# Designing a minibinder for a C4-dicarboxylate ABC transporter substrate-binding protein

The target is a C4-dicarboxylate ABC transporter substrate-binding protein from Gammaproteobacteria.

Target sequence: MFKRNLMLALACLLPLSVSAANYSIGTGGQSGIYYPFGGALAKVWSEHVPEVNAKAEVTAASVENTIKVVRGDMIAGIAMGNVVLDAYNGQGKFPSKMPVKTLFALYPNLVHTLTLEKSGINSLADLKGKRVSLGAPGSGTAVTSAALLESIGIDVEKDIKAVYLNYSETTNALANGQVDAGFIVGGQGVGAVTQVALTHKIKVLSISDAESQAFVTANPAYSSYDIPADVYNNVGEVSTLSVWNVLVVNANMDDDMAYNLTKAAYENMGDIRKVVKMAEMTTPQNASRLQGVPLHPGAKKYLDSVSK

Starting binder sequence: MKKTKEEKKEELDLFFEASDEFFKVIFKYTEDEARSMRLYGILYKKYKKYTKENPDNKSPKEFLELVAKDVFEKN

Backbone model:
């Protein structure tokens, strides 16, 4: 009697395992960076957050991910900061303000304005009358480069000889003298820029404070970014523009869930970096890179705890 | 001309339904984010016009069928 009651009492004191709920992380195409990043993040969350079993889902990326997070169909989504800001403000492709917040920024997309060192081109204004690659048709590079030139008073239809080339086509055309300048919007150390810098003397044009301020005023999801010297061979420090990819969540996510997801990600970022090199940029110091969209309070709580 | 709470909810529900149907179609053609965003924007703008012209039938599926019919008949 006493021995059975003691064993029953001890069994009642054992914690029951919490069943993990199944969640999806919205990513992008299988050949992009979002999918492996989301897959590594899903693995970290599943291993370190007991109530979570997460999987990366292939999607049409930022807009779809943001909408599905708002609907509650996905626990989180990877999205470009400009899309999340539009959702937060009820602008662009969103009919009203959406209940979104971020856990943290992941990695930046950087504007690279390339020319040959010998070109005599030293500023964006010098592109007037020049042959300029704006990026592949329909690409983020083409949208961003056109918007940047427009923001400083350059009409891409009248003021330049625009062509629309992908990354490798742009650097080949630059190297062969077929264009005078080219835009590449991509990560720090992007292969096309790295490769052409090794074989040719190039400049990566800096964007002045006035030009950056003009663009950021019209495109507030962008911010200034300094590419360190030595990232590209014989290229010094470059003052440019960034838009960060962020992890978007529903604003109504439970504070403890947001805290635990954020903590698990940062404490295990080494495992994510093994899969996706861009996660080297996923640091607490970069967490608030998207201005105008608040961090979720649970994420902010974690980030405040490690900043001391 | 202020929208009621019920009208705002209907608009948001239609937005969610339309987004599901549009991304199903877009994903068949491209996984590129910029192209997907551009195509979505085009469809959404056309759909908003369609809903104004068809206040009694705002079905995103029927809208997409009309878009596809228009494309096939012009090509």
């Amino acid at each position: 009697m006493f021995k059975r009651n003691l064993m029953l009492a001890l069994a009642c004191l054992l914690p029951l395992s919490v069943s993990a709920a199944n969640y999806s992380i919205g990513t992008g195409g299988q050949s992009g960076i979002y999918y492996p990043f989301g897959g590594a993040l899903a693995k970290v969350w599943s291993e370190h957050v007991p109530e979570v079993n997460a999987k990366a889902e292939v999607t049409a990326a930022s807009v779809e991910n943001t909408i599905k997070v708002v609907r509650g169909d996905m626990i989180a989504g990877i999205a470009m900061g400009n899309v999340v800001l539009d959702a937060y403000n009820g602008q662009g492709k969103f009919p009203s303000k959406m209940p979104v917040k971020t856990l943290f920024a992941l990695y930046p997309n950087l504007v690279h304005t390339l020319t040959l060192e010998k070109s005599g081109i030293n500023s964006l204004a010098d592109l007037k009358g020049k042959r300029v690659s704006l990026g592949a048709p329909g690409s983020g590079t083409a949208v961003t480069s056109a918007a940047l030139l427009e923001s400083i008073g350059i009409d891409v239809e009248k003021d330049i000889k625009a062509v629309y080339l992908n990354y490798s086509e742009t650097t080949n055309a630059l190297a062969n003298g077929q264009v005078d300048a080219g835009f590449i919007v991509g990560g720090q150390g992007v292969g096309a820029v790295t490769q052409v810098a090794l074989t040719h003397k190039i400049k990566v044009l800096s964007i002045s404070d006035a030009e950056s301020q003009a663009f950021v005023t019209a495109n507030p999801a962008y911010s200034s970014y300094d590419i360190p010297a030595d990232v590209y061979n014989n290229v010094g420090e470059v003052s440019t523009l960034s838009v960060w990819n962020v992890l978007v969540v529903n604003a109504n996510m439970d504070d403890d869930m947001a805290y635990n997801l954020t903590k698990a990600a940062y404490e295990n970022m080494g495992d994510i970096r093994k899969v996706v090199k861009m996660a080297e940029m996923t640091t607490p110091q970069n967490a608030s890179r998207l201005q105008g969209v608040p961090l979720h309070p649970g994420a902010k709580k974690y980030l405040d705890s490690v900043s001391k | 001309m202020k929208k009621t709470k019920e009208e705002k909810k209907e608009e948001l529900d239609l937005f969610f339904e339309a987004s599901d149907e549009f991304f199903k179609v877009i994903f068949k053609y491209t996984e590129d984010e910029a192209r997907s965003m551009r195509l979505y924007g085009i469809l959404y703008k056309k759909y908003k016009k369609y809903t104004k012209e068809n206040p009694d039938n705002k079905s995103p599926k029927e809208f997409l069928e009309l878009v596809a019919k228009d494309v096939f008949e012009k090509n």

Every structure and outcome here is computed rather than measured, so treat each as an informed guess.

## Round 1

In what direction, if any, would changing the binder's Y to D at position 40 move predicted binding?

Result: Downward. The change replaces an aromatic ring on helix 2 with a short, negatively charged side chain. Neither version is placed reliably on the target, so contacts cannot explain the drop. The starting design remains the parent, the best design so far and the one that receives the next change.

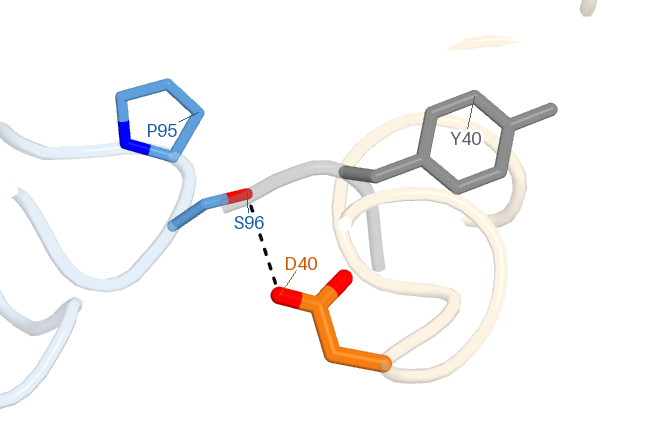
Y to D at binder position 40 near target P95 and S96, with the old binder laid onto the new pose, the old side chain gray, the new one orange and target residues blue. Each close-up shows one of several predicted models, with close polar atoms joined by dashes; the text counts only contacts that most of the models share.

## Round 2

Is a variant with F to L at position 15, E to W at position 33 and Y to F at position 44 predicted to improve on the parent?

Result: No, a step backward. Binder helix 1 gives up a ring, while helix 2 trades a charge for a bulky indole and loses a hydroxyl. The binding arrangement stays uncertain, and no single change can be blamed. All three are dropped.

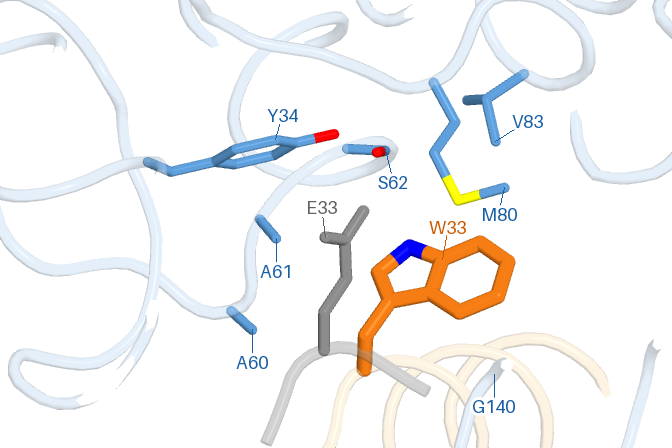
E to W at binder position 33, shown with target Y34, S62, M80 and V83.

## Round 3

What is the predicted consequence of E to F at position 33 for target engagement?

Result: Probably no change. With either an acid or a hydrophobic ring here, the binder finds no convincing position on the target. The parent keeps E33.

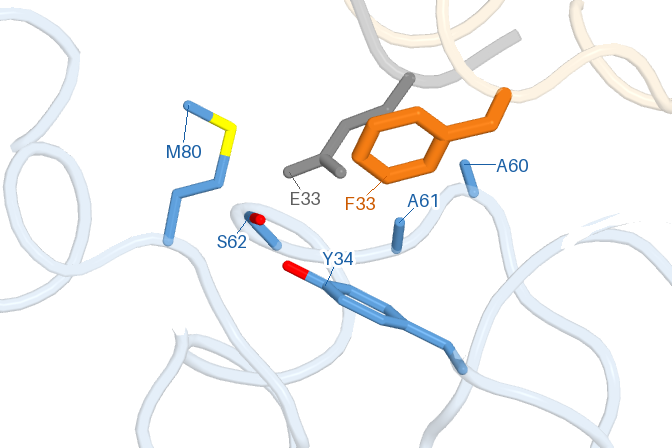
E to F at binder position 33, shown with target Y34, A61, S62 and M80.

## Round 4

Which way, if at all, would F to L at position 23 shift predicted binding?

Result: Downward. Leucine keeps this helix 1 position hydrophobic but substitutes a smaller, branched shape for the flat ring. There are no dependable contacts to show why that matters, and the parent stands.

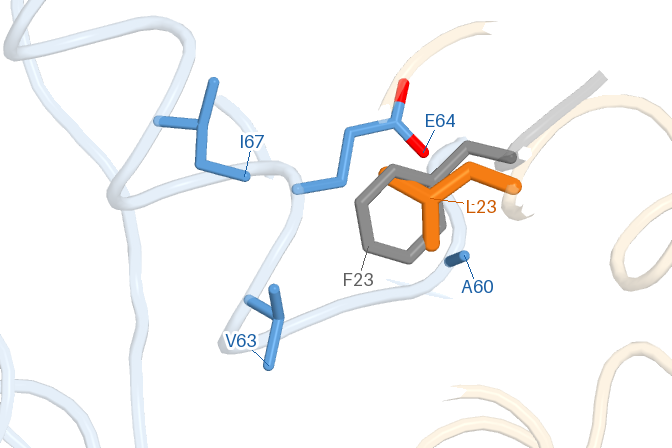
F to L at binder position 23, shown with target A60, V63, E64 and I67.

## Round 5

Is the variant with F to K at position 23 expected to be an improvement on the parent?

Result: No, it ranks lower. Lysine brings a flexible chain and a positive charge in place of the ring. The binder's placement is again too doubtful to support an explanation, and the change is discarded.

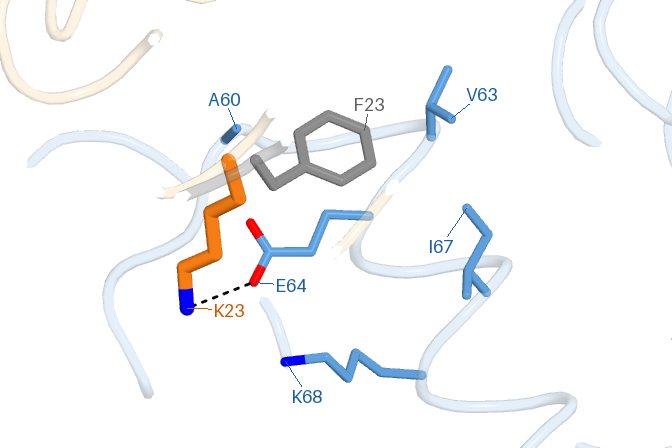
F to K at binder position 23, shown with target V63, E64, I67 and K68.

## Round 6

What would you predict for target engagement after F to Y at position 27?

Result: Probably about the same engagement. Tyrosine adds a hydroxyl to the ring, and binder Y27 rests against target V58, whereas F27 has no reliable placement. That contact brings no clear advantage, so the parent keeps F27.

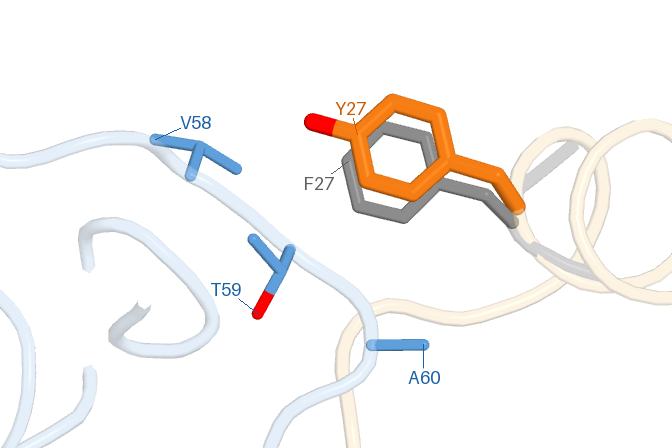
F to Y at binder position 27, shown with target V58, T59 and A60.

## Round 7

In what direction, if any, would E to D at position 33 move modelled binding?

Result: Upward, by a large margin. Where the parent has no settled placement, binder D33 now packs against target A61 and S62, hydrogen bonding to both the side chain and the backbone of S62.

Aspartate carries the same charge as glutamate on a chain one carbon shorter. Target S62 lies where a loop enters a helix, a setting in which exposed backbone NH groups often welcome a carboxylate. The shorter, less flexible acid plausibly meets this site at a suitable distance and anchors the binder. This variant becomes the parent.

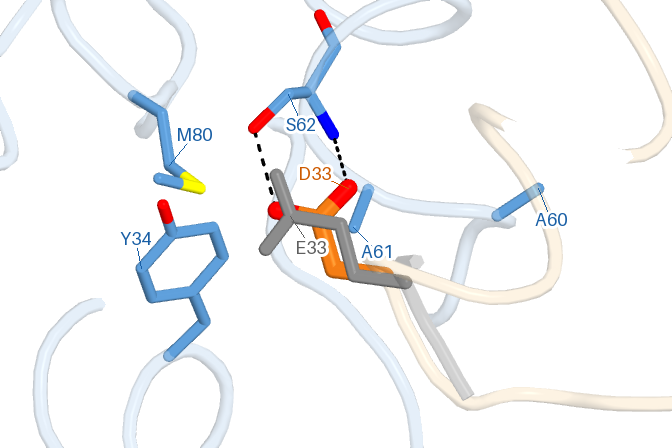
E to D at binder position 33, shown with target Y34, A61, S62 and M80.

## Round 8

Is the variant with F to H at position 23 predicted to do better than the parent?

Result: Yes, an improvement. Binder H23 touches target A60, V63 and E64, just as F23 does. Elsewhere, binder S36 exchanges its packing against target A60 for a hydrogen bond to that residue's backbone. Binder L12 loses contact with target M98, and binder E31 loses a hydrogen bond to the backbone of target Q30.

Histidine retains a flat ring, which leucine and lysine lack, and its polarity may suit a patch that includes the target's acidic E64. The contacts alone do not settle the reason. H23 is carried forward.

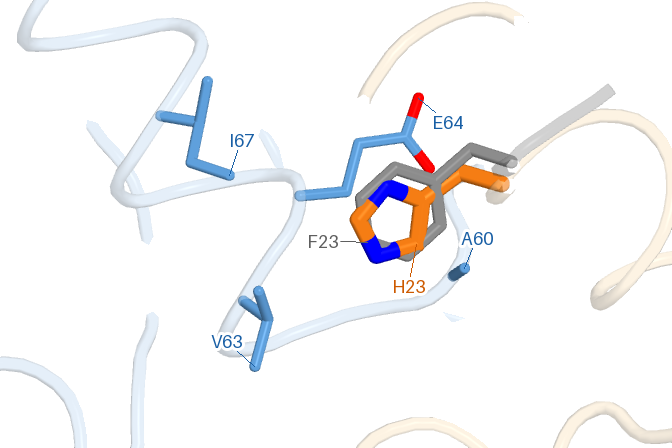
F to H at binder position 23, shown with target A60, V63, E64 and I67.

## Round 9

How is target engagement predicted to respond to M to V at position 37, Y to F at position 40 and T to I at position 51?

Result: Probably stronger engagement. Binder M37 lies against target S62, V63, M80 and V83; the shorter V37 keeps V63 and V83, gives up the others and adds target K93. Binder F40 meets target V63 and K93 as the tyrosine does, and position 51 makes no lasting contact in either form.

Elsewhere, binder E11 gains packing with target P95, binder L12 returns to target M98, and binder E31 hydrogen bonds to target S31. Compact, nonpolar side chains may seat helix 2 better against the target's valines, but no change can be credited alone. All three enter the parent.

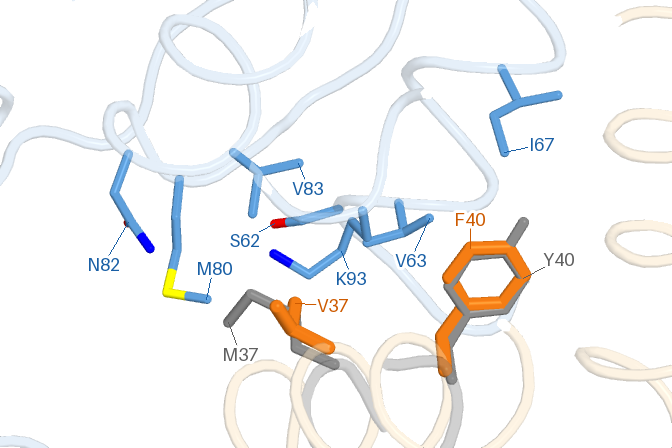
M to V at binder position 37 and Y to F at position 40, shown with target S62, V63, M80, V83 and K93.

## Round 10

Would F to Y at position 16 move predicted binding up, down or neither?

Result: Neither; it stays roughly put. Binder F16 lies across I67, V70 and R71 of a target helix. Y16 keeps I67 and R71 but loses V70, and binder L12 slips away from target M98. The added hydroxyl seems tolerated without being useful, so the parent retains F16.

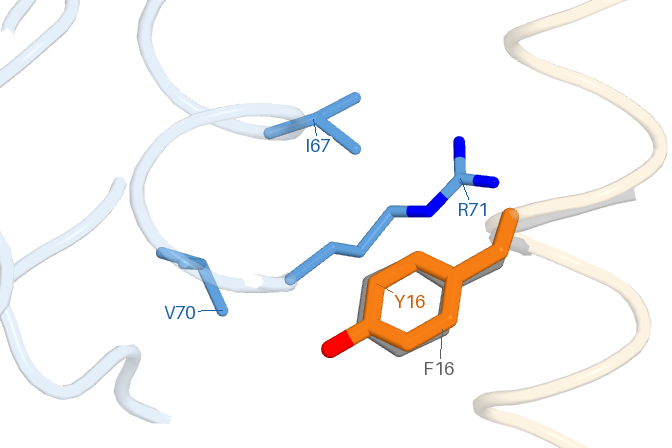
F to Y at binder position 16, shown with target I67, V70 and R71.

## Round 11

Is a variant combining F to W at position 15, E to N at position 31 and D to H at position 32 a predicted improvement?

Result: No, a long step backward. In the parent, F15 nestles against target I67, F94 and P95. In the binder's loop, E31 touches target G29 and hydrogen bonds to target S31, while binder D32 only grazes target S139 and G140.

The variant can no longer be placed with confidence. Tryptophan may overfill the hydrophobic patch, or removing the acids may disturb the loop; this round cannot separate those possibilities. The parent is kept.

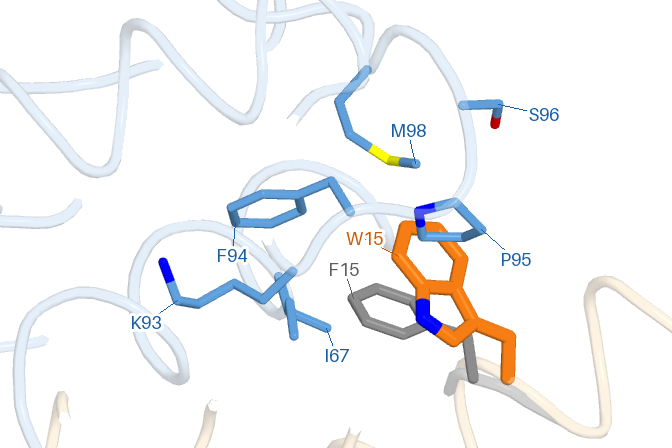
F to W at binder position 15, with the variant laid onto the parent's pose near target I67, F94, P95 and M98.

## Round 12

What consequence for target engagement would you predict from V to W at position 37?

Result: Probably much weaker engagement. Binder V37 fits among target V63, V83 and K93, but with W37 the binder loses its defined placement. A site that accommodates valine or methionine likely has too little room for a broad, rigid indole. V37 stays.

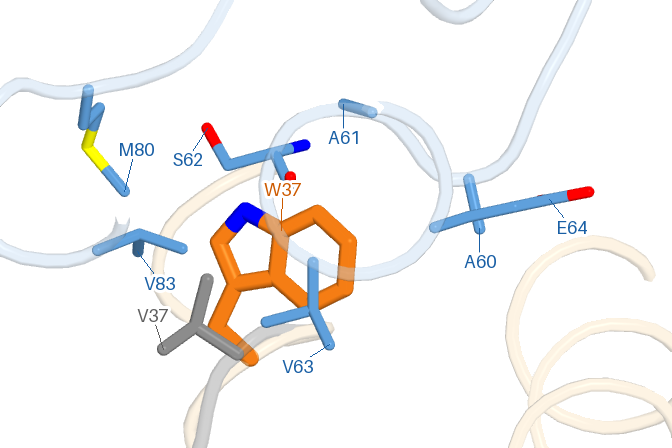
V to W at binder position 37, with the variant laid onto the parent's pose near target S62, V63, M80 and V83.

## Round 13

In what direction, if any, would H to F at position 23, D to E at position 33 and V to I at position 37 move computed binding?

Result: Sharply downward. Binder F23 keeps the histidine's partners and adds target I67, which binder S19 stops touching. Binder I37 keeps the valine's partners and adds target S62. Binder E33 still hydrogen bonds to the side chain and backbone of target S62, but its hydrogen bond to target Y34 gives way to simple packing.

Extra packing evidently does not guarantee a better design. The lost hydrogen bond is a plausible cause, though any of the changes could contribute. None is kept.

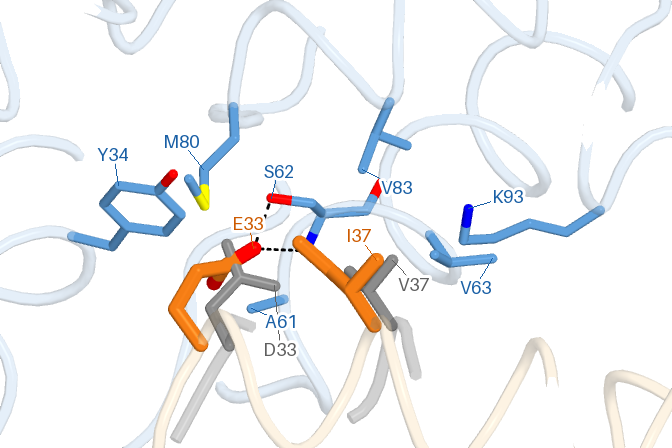
D to E at binder position 33 and V to I at position 37, shown with target Y34, S62, V63, V83 and K93.

## Round 14

Is a variant with F to Y at position 27, A to L at position 34 and S to T at position 36 predicted to surpass the parent?

Result: No, it falls far behind. Binder Y27 covers the same target loop residues as F27: G29, V58, T59 and A60. Binder A34 only brushes target M80 and G140, and binder S36 only brushes target A60; the larger L34 and T36 press against those same partners.

The contacts show no obvious cause. Since Y27 alone is about neutral in round 6, albeit in a different parent, crowding at position 34 or 36 is a reasonable suspicion. The parent is unchanged.

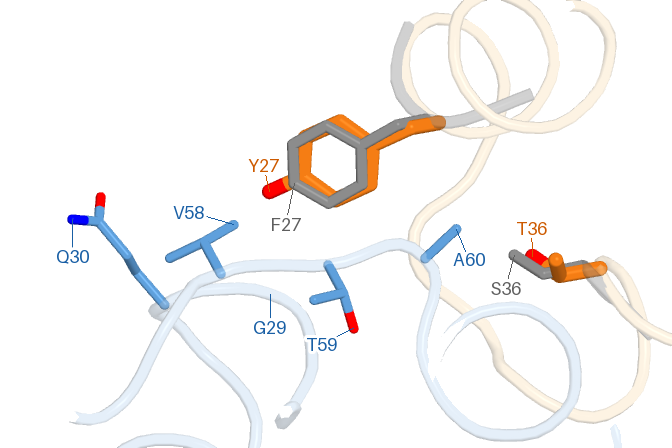
F to Y at binder position 27 and S to T at position 36, shown with target G29, V58, T59 and A60.

## Round 15

What is the predicted effect on target engagement of D to E at position 33 alone?

Result: Probably far weaker engagement. Binder D33 hydrogen bonds to target Y34 and to the side chain and backbone of target S62, while packing against A61, S62 and M80. Binder E33 merely leans on target Y34 and A61, without those hydrogen bonds.

The charge is the same, so the extra carbon probably carries the carboxylate out of alignment. This change could also account for much of the drop in round 13. D33 is retained.

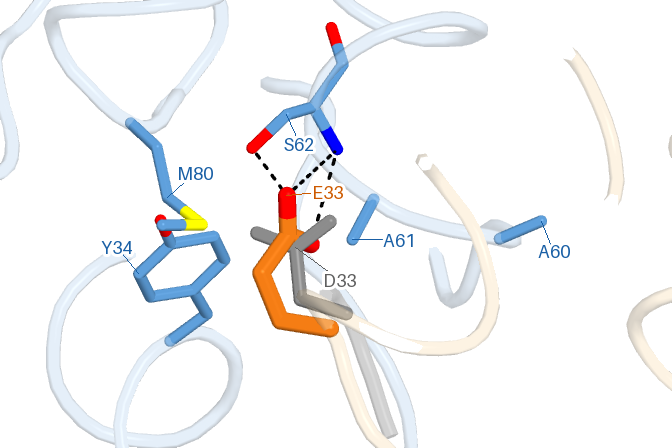
D to E at binder position 33, shown with target Y34, A61, S62 and M80.

## Round 16

Which way, if any, would D to S at position 33 move predicted binding?

Result: Steeply downward. Binder S33 keeps a hydrogen bond to the side chain of target S62. It loses the aspartate's bonds to target Y34 and the S62 backbone, along with the surrounding packing. A small, neutral hydroxyl apparently cannot bridge these partners as a carboxylate does. The parent stands.

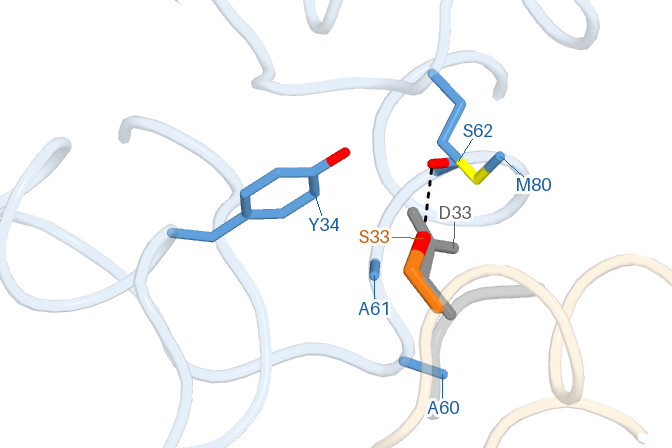
D to S at binder position 33, shown with target Y34, A61, S62 and M80.

## The final design

The best design overall comes from round 9. It carries F to H at position 23, E to D at position 33, M to V at position 37, Y to F at position 40 and T to I at position 51. It ranks far above the start, and its interface is predicted with confidence.

Final binder sequence: MKKTKEEKKEELDLFFEASDEFHKVIFKYTEDDARSVRLFGILYKKYKKYIKENPDNKSPKEFLELVAKDVFEKN

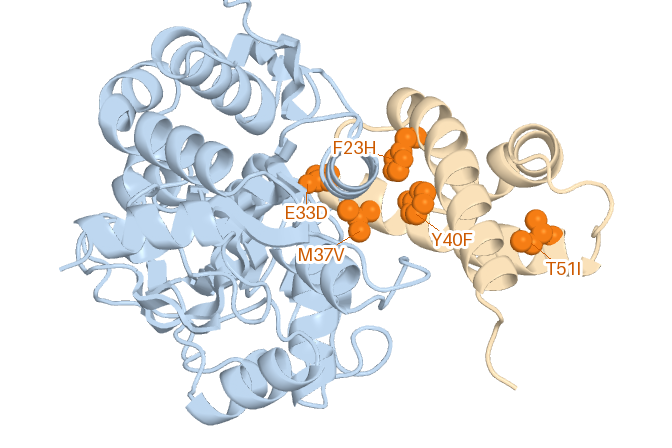
The whole final complex, with the target pale blue, the binder pale orange and side chains that differ from the start as orange spheres.

## What this target wants from a binder

The predictions most clearly favor aspartate at binder position 33, where a short carboxylate links target Y34 and S62. Both length and chemistry appear to matter, since glutamate and serine fare far worse.

Along binder helix 1, the favored design presents rings: F15 to target I67, F94 and P95; F16 to target I67, V70 and R71; and F27 to the target loops around G29 and V58. Tyrosine offers no clear gain at position 16 or 27. At position 23, beside target V63 and E64, the predictions prefer histidine to phenylalanine, and phenylalanine to leucine or lysine. Binder D20 adds a salt bridge to target R71, and binder E31 a hydrogen bond to target S31, though neither is tested alone.

On binder helix 2, the predictions favor compact V37 together with nonpolar F40 against target V63 and K93, with V37 also reaching target V83. Binder I51 accompanies them but has no steady contact. The predictions argue against tryptophan at position 37 and, less certainly because those changes come in groups, against extra bulk at positions 15, 34 and 36 or removal of the acids at 31 and 32.